The target was a heavy-metal-associated domain-containing protein from Deinococci.

Target sequence: MKASRVLIGVRGMDREAGQRVAAALEAMNGVSRATPDDGQVEVHYDPSLLTVMDLIRAVRKQGFLAGML

Starting minibinder: PSPEEILQKIAEIVKNTPKAVAKRAASLLEGAKNPEEVVSALRKVIEESGSKELEEFLKIIKEAAKSEPGLWEEYKLNFIFMASALQ

Modelled complex:
Amino acid sequence: MKASRVLIGVRGMDREAGQRVAAALEAMNGVSRATPDDGQVEVHYDPSLLTVMDLIRAVRKQGFLAGML
Amino acid sequence: PSPEEILQKIAEIVKNTPKAVAKRAASLLEGAKNPEEVVSALRKVIEESGSKELEEFLKIIKEAAKSEPGLWEEYKLNFIFMASALQ
Repeated sequence: MKASRVLIGVRGMDREAGQRVAAALEAMNGVSRATPDDGQVEVHYDPSLLTVMDLIRAVRKQGFLAGML
Repeated sequence: PSPEEILQKIAEIVKNTPKAVAKRAASLLEGAKNPEEVVSALRKVIEESGSKELEEFLKIIKEAAKSEPGLWEEYKLNFIFMASALQ
């Protein structure tokens, strides 16, 4: 299985919000790791199972303005 | 092109757009609730500025609106995000 990596920018994400965003992403089938860091989240995922757009949508569902960097 | 490629192009468009023009466009886009309002907002800023970069984004939005429901909104939000990140 090949994993891909993407950085998703997130506005207004403090430490607690970052943990919620990471948890929400890691709950998705196909996400192996999500690491929040200073206004962005690094996501490792299986591109055969989900797309970058799916990941961005998940961050936006948490209430954040977000986009691909 | 794939959605990932289009997202990268939108980021490039924002980075190549003069900061004031991009922020003006983003401000108007925040109120746009359908593809027609997005097109209208972009045309207004294009007329004000002559931006070739925003012309490219306008084409992206029009194609997205024909392609699948909701895609134009995802692209709009990515533009707004990138514009908010400008220094």

No experiment stands behind these structures or binding outcomes; all of them are computed predictions.

## Round 1: N78Q

The binder's Asn78, in helix 5, lay against Gly67 in a target strand and hydrogen-bonded to the backbone of the neighbouring Met68. N78Q lengthened the side chain by one methylene while keeping its amide. The variant was predicted to bind the target far better than the starting design, and the edit was carried forward.

Gln78 kept both interactions and also rested against Met68, while the binder's Phe81 lost contact with target Val10. The longer side chain may have let the amide reach the strand's backbone with better geometry.

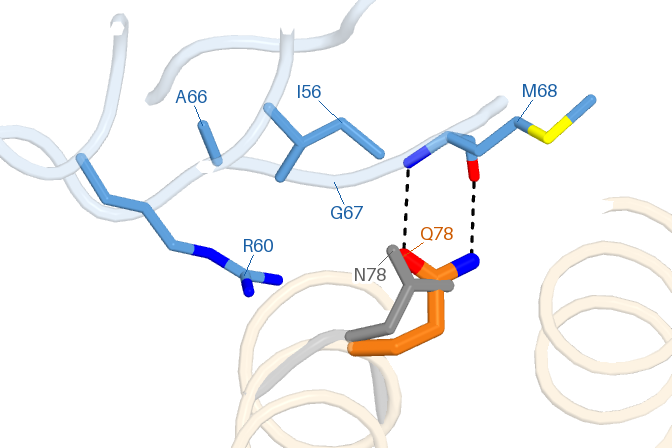
N78Q, with the old side chain in gray, the new one in orange, and target residues Ile56, Arg60, Ala66, Gly67 and Met68 in blue. These views use one predicted model apiece and draw its polar contacts as dashes; the description keeps to bonds found in a majority of the models.

## Round 2: E74D

E74D shortened an acidic side chain in binder helix 5. Glu74 had leaned on Met53 and Arg57 of a target helix and formed salt bridges with Arg57 and Arg60. Predicted affinity went up, and N78Q/E74D became the best design so far.

Asp74 retained the salt bridges and the Met53 contact but no longer packed against Arg57. Since the charge was unchanged, the gain may have come from holding the same ion pairs with a shorter, less flexible side chain.

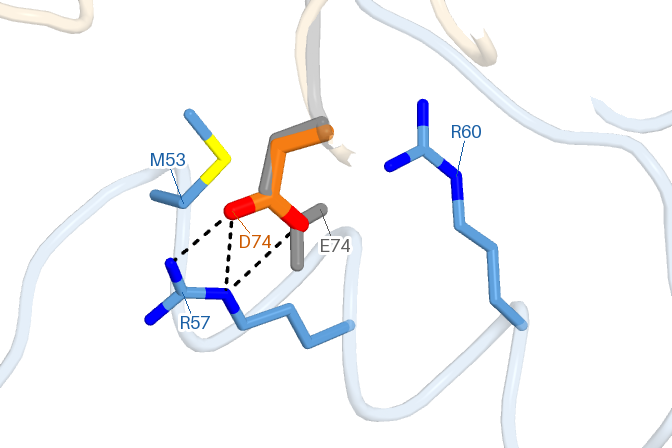
E74D beside target residues Met53, Arg57 and Arg60.

## Round 3: L77A

Leu77, in binder helix 5, rested against the target's Arg60, and L77A trimmed its side chain to a methyl group. The edit was expected to leave affinity intact and was not kept.

Ala77 still reached Arg60. The backbone of binder Asp74 gained a hydrogen bond to that arginine, binder Met82 met target Leu69, and binder Tyr75 lost target Met53. Leucine's bulk appeared dispensable here.

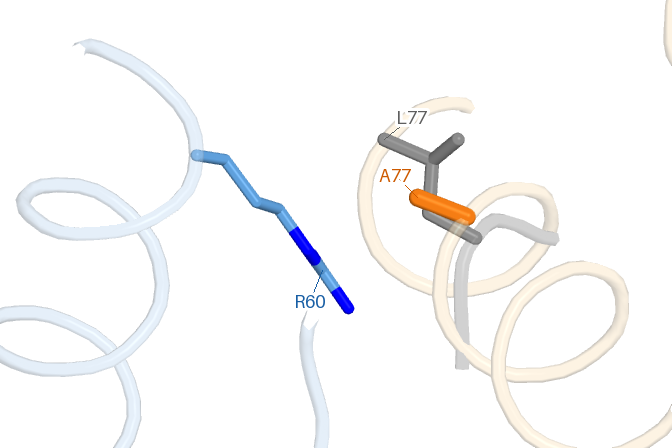
L77A next to the target's Arg60.

## Round 4: A11R

A11R put a long, charged side chain in binder helix 1, where Ala11 only grazed the target's Met68 and Leu69. One would expect this variant to bind about as tightly as the best design so far, and Ala11 stayed.

Arg11 lay against Leu69 and hydrogen-bonded to its backbone. The cost of ordering and desolvating an arginine may have cancelled whatever these contacts at the end of the target chain offered.

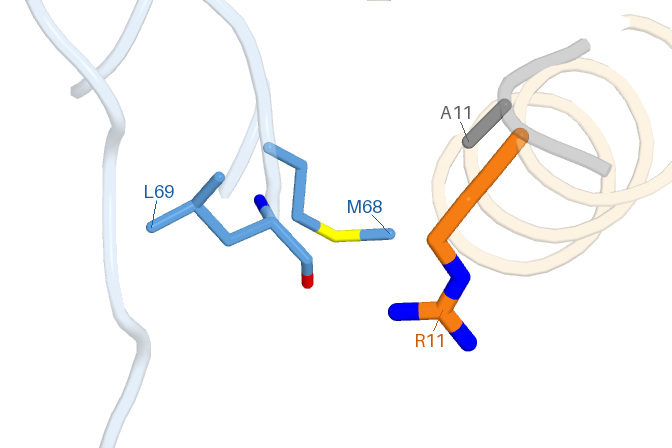
A11R with target residues Met68 and Leu69.

## Round 5: S67K

S67K added a positive charge in binder helix 4, where Ser67 had no lasting contact with the target. Modelled affinity was maintained, and the edit was set aside.

Lys67 found no stable partner on the target either, which probably explains why the change mattered so little.

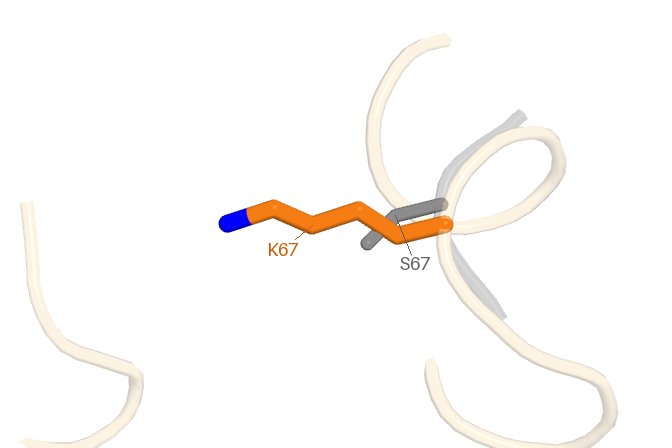
S67K, with no target residue near enough to be drawn.

## Round 6: I80M

Ile80, in binder helix 5, sat against Leu65 in a target loop. I80M exchanged its branched side chain for a more flexible hydrophobic one. The prediction was that the variant bound about as well as the best design so far, which kept Ile80.

Met80 only brushed Leu65. Close packing at this spot therefore seemed to contribute little.

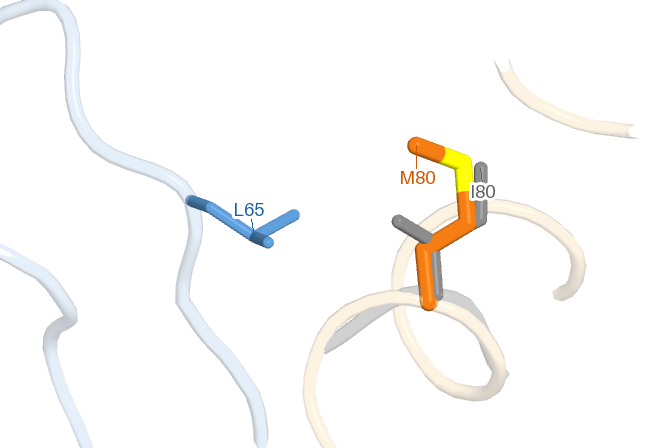
I80M beside the target's Leu65.

## Round 7: D74L

D74L replaced the binder's Asp74 with a nonpolar residue of similar shape. The aspartate had touched target Met53 and paired with Arg57 and Arg60. Predicted affinity fell sharply, and Asp74 was retained.

Leu74 made hydrophobic contact with target Met53 and Ile56, but the salt bridges were gone, and the binder's Leu7 and Tyr75 both came away from Met53. Nonpolar contact apparently could not replace a carboxylate facing the target's arginines.

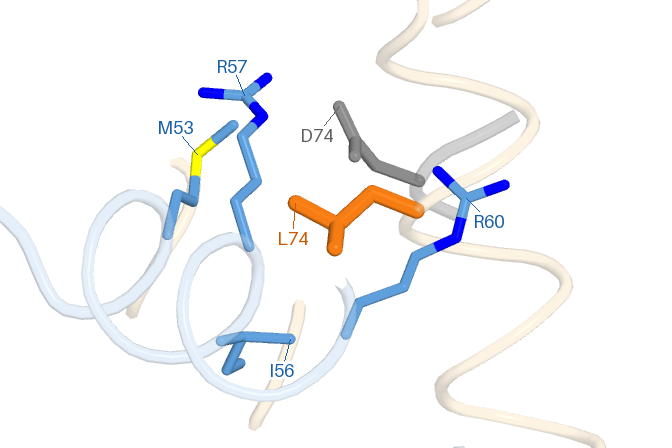
D74L among target residues Met53, Ile56, Arg57 and Arg60.

## Round 8: Q8F/D74M

Q8F/D74M made two polar binder positions hydrophobic. Gln8, in helix 1, had rested on target Met68, while Asp74 touched Met53 and bridged to Arg57 and Arg60. Together the edits were expected to lower affinity, and neither was carried forward.

Phe8 scarcely reached Met68. Met74 lay against target Met53, Ile56 and Arg57 but could form no salt bridge. Binder Pro3 gained contact with Met53 as Tyr75 lost it, and binder Glu4 and Gln78 stopped packing against Met68. The missing charge was a likely cause, in line with round 7, although the effects of the two edits could not be separated.

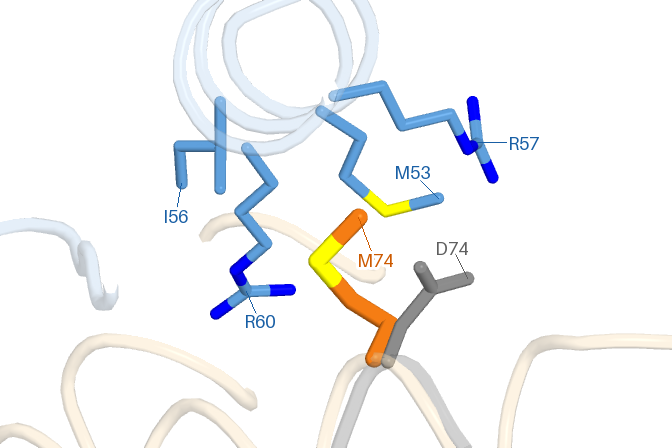
D74M with target residues Met53, Ile56, Arg57 and Arg60.

## Round 9: F81Y/A85L

F81Y/A85L changed two residues near the end of binder helix 5. Phe81 had covered a target patch made of Gly9, Arg11, Leu65, Ala66, Gly67 and Leu69, and Ala85 had just skimmed Arg11. One would expect the variant to bind more tightly than the best design so far, and both edits were carried forward alongside N78Q/E74D.

Tyr81 covered the same patch and also reached target Val10. Leu85 made only glancing contact with Arg11 and Leu69. The binder's Gln78 stopped packing against target Met68 but kept its hydrogen bond. The broader reach of tyrosine could have helped, as could the added hydrophobic surface of leucine, and this round gave neither edit sole credit.

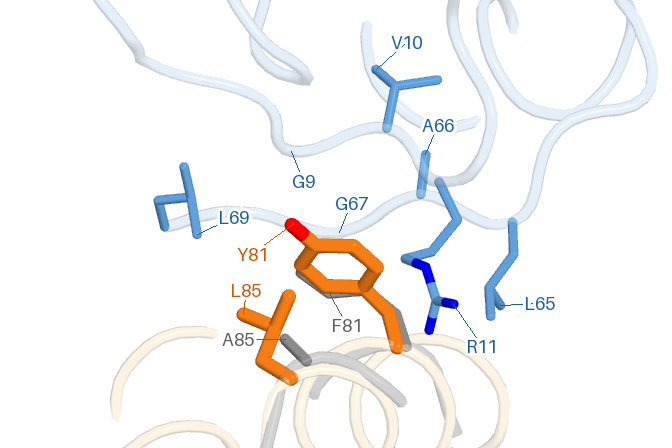
F81Y/A85L over target residues Gly9, Val10, Arg11, Leu65, Ala66, Gly67 and Leu69.

## Round 10: L77P

L77P placed a proline in binder helix 5, at the leucine that leaned on target Arg60. Computed affinity worsened, and Leu77 stayed.

Pro77 still touched Arg60, but salt bridges were lost between binder Asp74 and Arg60 and between binder Glu68 and target Arg57. Asp74 gained a backbone hydrogen bond to Arg60, and Gln78 again packed against target Met68. Because alanine had been tolerated here, lost bulk was an unlikely cause. Proline, which lacks a backbone NH, more probably disturbed the helix and the placement of the nearby acids.

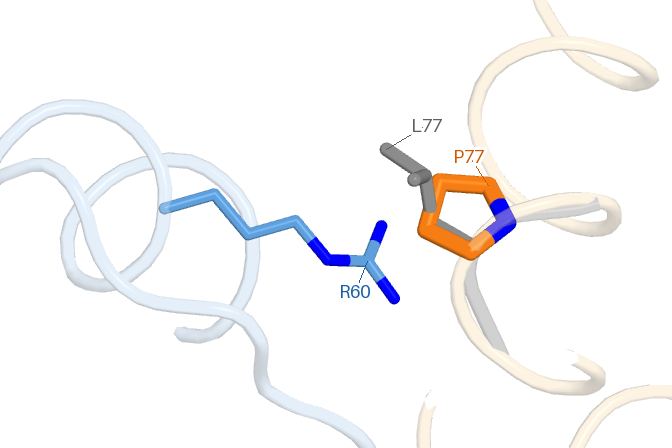
L77P beside the target's Arg60.

## Round 11: Q78L

Q78L swapped an amide for a hydrocarbon at the binder's Gln78, which lay on target Gly67 and hydrogen-bonded to the Met68 backbone. This variant was predicted to bind far worse and was dropped.

Leu78 stayed on Gly67 but could not make the hydrogen bond. Further along the helix, Tyr81 lost target Leu69 and Ser84 no longer packed against target Arg11. New contacts from binder Leu7 to target Val52 and from the Asp74 backbone to target Arg60 did not compensate. Leucine probably left a polar backbone group on the target covered and without a partner.

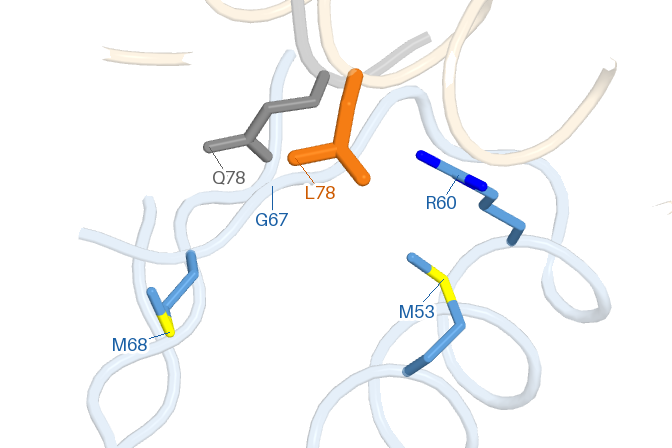
Q78L with target residues Met53, Arg60, Gly67 and Met68.

## Round 12: I80M

I80M was tried again, now in the design carrying F81Y/A85L, where the binder's Ile80 still rested on target Leu65. Predicted affinity stayed about the same, and the edit was not adopted.

As before, Met80 made only faint contact with Leu65. The same result in both backgrounds supported the view that a snug fit here was not essential.

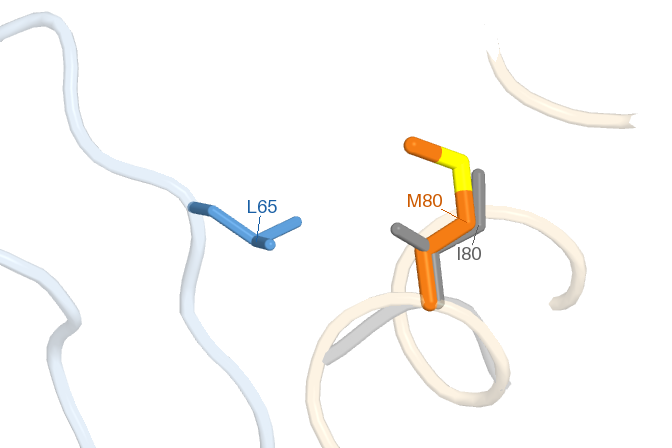
I80M next to target residue Leu65.

## Round 13: Y81M

Y81M removed the aromatic ring of binder Tyr81, which spanned target Gly9 to Arg11, Leu65 to Gly67, and Leu69. The edit was expected to leave affinity essentially unchanged, and Tyr81 remained.

Met81 reached all of that patch except Leu69. This suggested that the surface, with its small glycine and alanine residues, could be covered by a sizeable hydrophobic side chain without a ring or a hydroxyl.

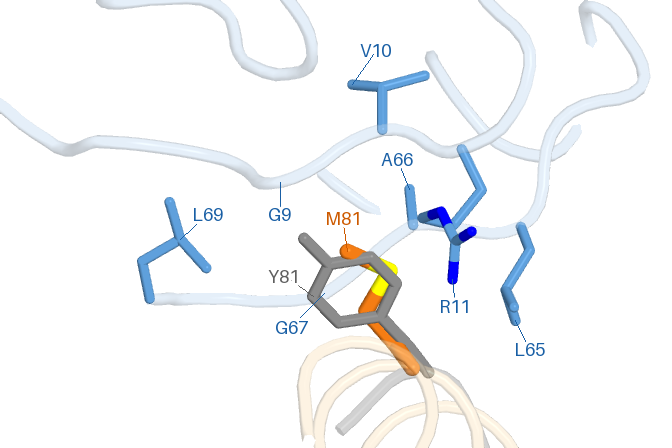
Y81M over target residues Gly9, Val10, Arg11, Leu65, Ala66, Gly67 and Leu69.

## Round 14: Q78W

Q78W introduced an indole where the binder's Gln78 met target Gly67 and the backbone of Met68. One would expect the variant to bind far more weakly than the best design so far, and it was discarded.

The modelling gave no reliable bound arrangement, so no new contacts could be assigned. Tryptophan was plausibly too large for the space against the strand and unable to reproduce the amide's hydrogen bond.

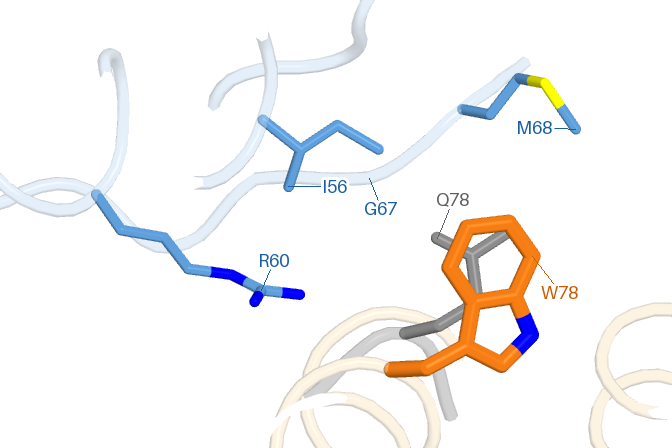
Q78W with target residues Ile56, Arg60, Gly67 and Met68.

## Round 15: L71E/Q78L

L71E/Q78L altered two positions in binder helix 5. Leu71 had lightly brushed target Met53 and Arg57, while Gln78 sat on Gly67 and bonded to the Met68 backbone. Modelled affinity worsened greatly, and neither edit was kept.

Glu71 made no persistent contact with the target, and Leu78 touched Gly67 without a hydrogen bond. Binder Glu4 lost target Val52 and Met68, and binder Glu68 lost its salt bridge to Arg57, though Leu7 gained Val52. Q78L alone had already produced a large predicted loss, so the effect of L71E remained unclear.

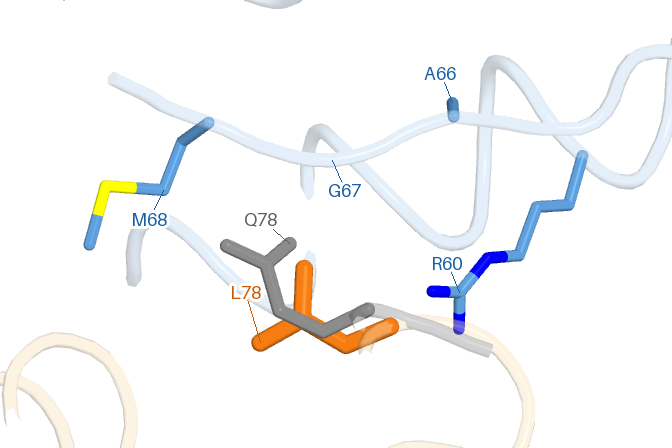
Q78L beside target residues Arg60, Ala66, Gly67 and Met68.

## Round 16: Q8R/Y81F

Q8R/Y81F put a charge at binder Gln8, which touched target Met68, and removed the hydroxyl from Tyr81, which covered the target patch around Gly9 and Gly67. The variant was predicted to bind about the same, leaving the best design so far unchanged.

Arg8 kept the Met68 contact, and Phe81 held the whole patch apart from Val10. Unless the edits offset each other, the hydroxyl mattered little. That hinted at a role for A85L in round 9, but A85L was never tested alone.

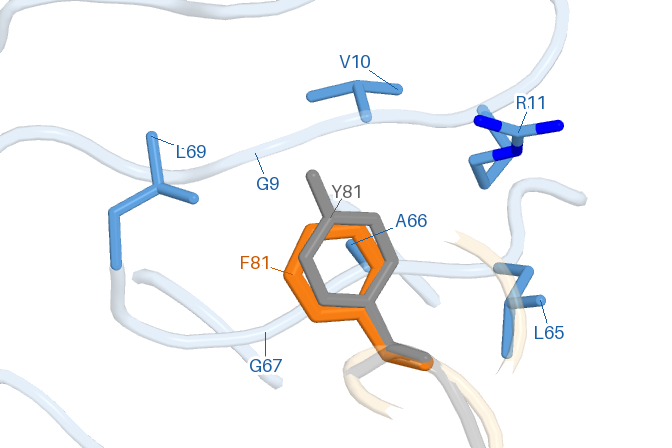
Y81F over target residues Gly9, Val10, Arg11, Leu65, Ala66, Gly67 and Leu69.

## Round 17: Q78V

Q78V put a short, branched side chain in place of binder Gln78, the partner of target Gly67 and the Met68 backbone. Predicted affinity went down, and glutamine was retained.

Val78 touched Ile56 on the target helix instead of the strand. In binder helix 1, Leu7 gained target Val52 and Ile56, and nearby Pro3 gained Thr51. In helix 5, Ile80 lost target Leu65, Tyr81 lost Leu69, and Ser84 lost its hydrogen bond to Arg11. Without the amide, the binder seemed to shift toward the target helix, where the new contacts may have limited the damage.

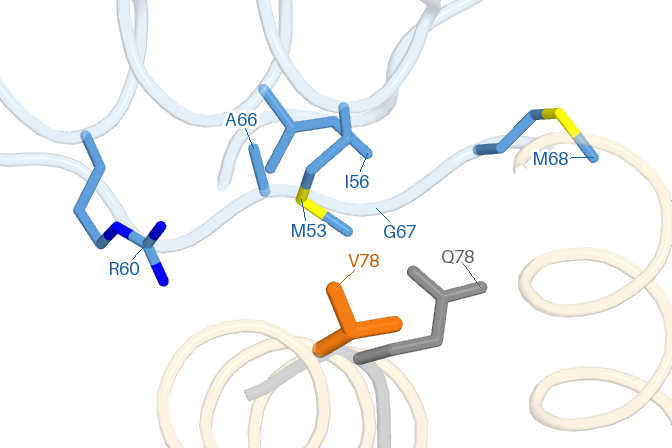
Q78V among target residues Met53, Ile56, Arg60, Ala66, Gly67 and Met68.

## Round 18: Q78L/Y81F

Q78L/Y81F removed polar groups from two binder residues that shared target Gly67. Gln78 also bonded to the Met68 backbone, and Tyr81 covered the adjoining patch. The pair was expected to lower affinity steeply and was not carried forward.

Leu78 touched target Met53 and Gly67 with no hydrogen bond, and Phe81 lost Val10. Binder Glu4 and Ser84 stopped packing against target Met68 and Arg11, respectively, while Leu7 gained Val52 and the Asp74 backbone bonded to Arg60. Given rounds 11 and 16, the missing amide was the likeliest cause.

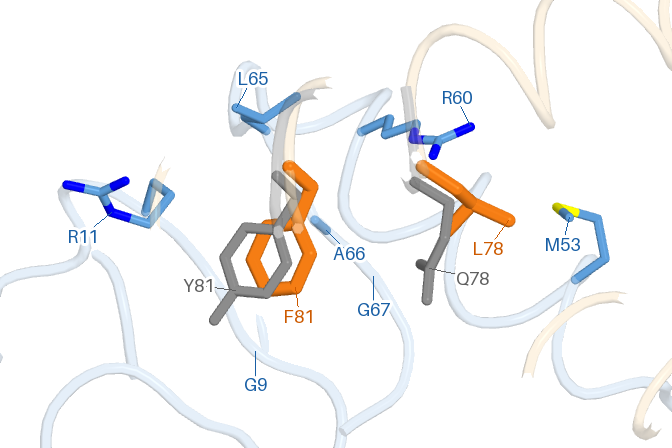
Q78L/Y81F with target residues Gly9, Arg11, Met53, Arg60, Leu65, Ala66 and Gly67.

## The final design

The best design overall was the round 9 variant, carrying E74D/N78Q/F81Y/A85L. It was predicted to bind far better than the starting design, and its interface was modelled with confidence.

Final sequence: PSPEEILQKIAEIVKNTPKAVAKRAASLLEGAKNPEEVVSALRKVIEESGSKELEEFLKIIKEAAKSEPGLWEDYKLQFIYMASLLQ

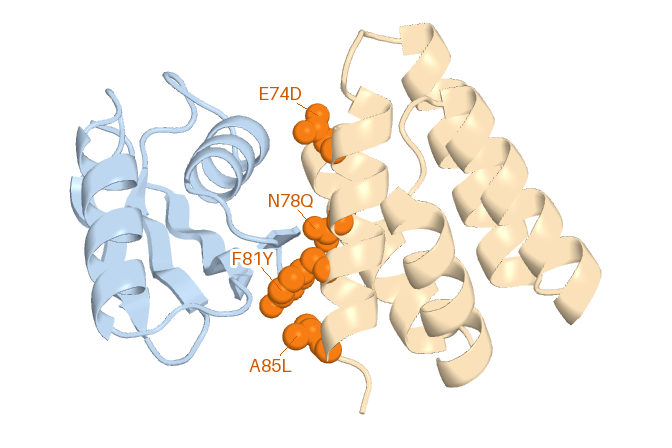
The whole final complex, with the target in pale blue, the binder in pale orange, and side chains that differ from the start as orange spheres.

## What this target wanted from a binder

The predictions favored a binder whose helix 5 placed two polar side chains precisely. Position 78 did best with glutamine, hydrogen-bonded to the backbone of target Met68; the shorter asparagine made that bond too but fared far worse. Position 74 called for an acid facing target Arg57 and Arg60, with aspartate ahead of glutamate.

Binder position 81 supplied broad hydrophobic cover over the target patch around Gly9 and Gly67. Tyrosine together with Leu85 was favored, though methionine or phenylalanine appeared to serve about as well once Leu85 was present. In support, binder Glu4, Leu7, Gln8 and Tyr75 lined the target's Val52, Met53 and Met68, binder Glu68 paired with target Arg57, and Ser84 hydrogen-bonded to target Arg11.

The predictions argued against nonpolar or bulky residues at binder position 78, removing the charge at 74, and proline at 77. A11R, S67K, L77A and I80M were tolerated without predicted benefit. At positions 74 and 78, hydrophobic contact never made up for a lost salt bridge or backbone hydrogen bond.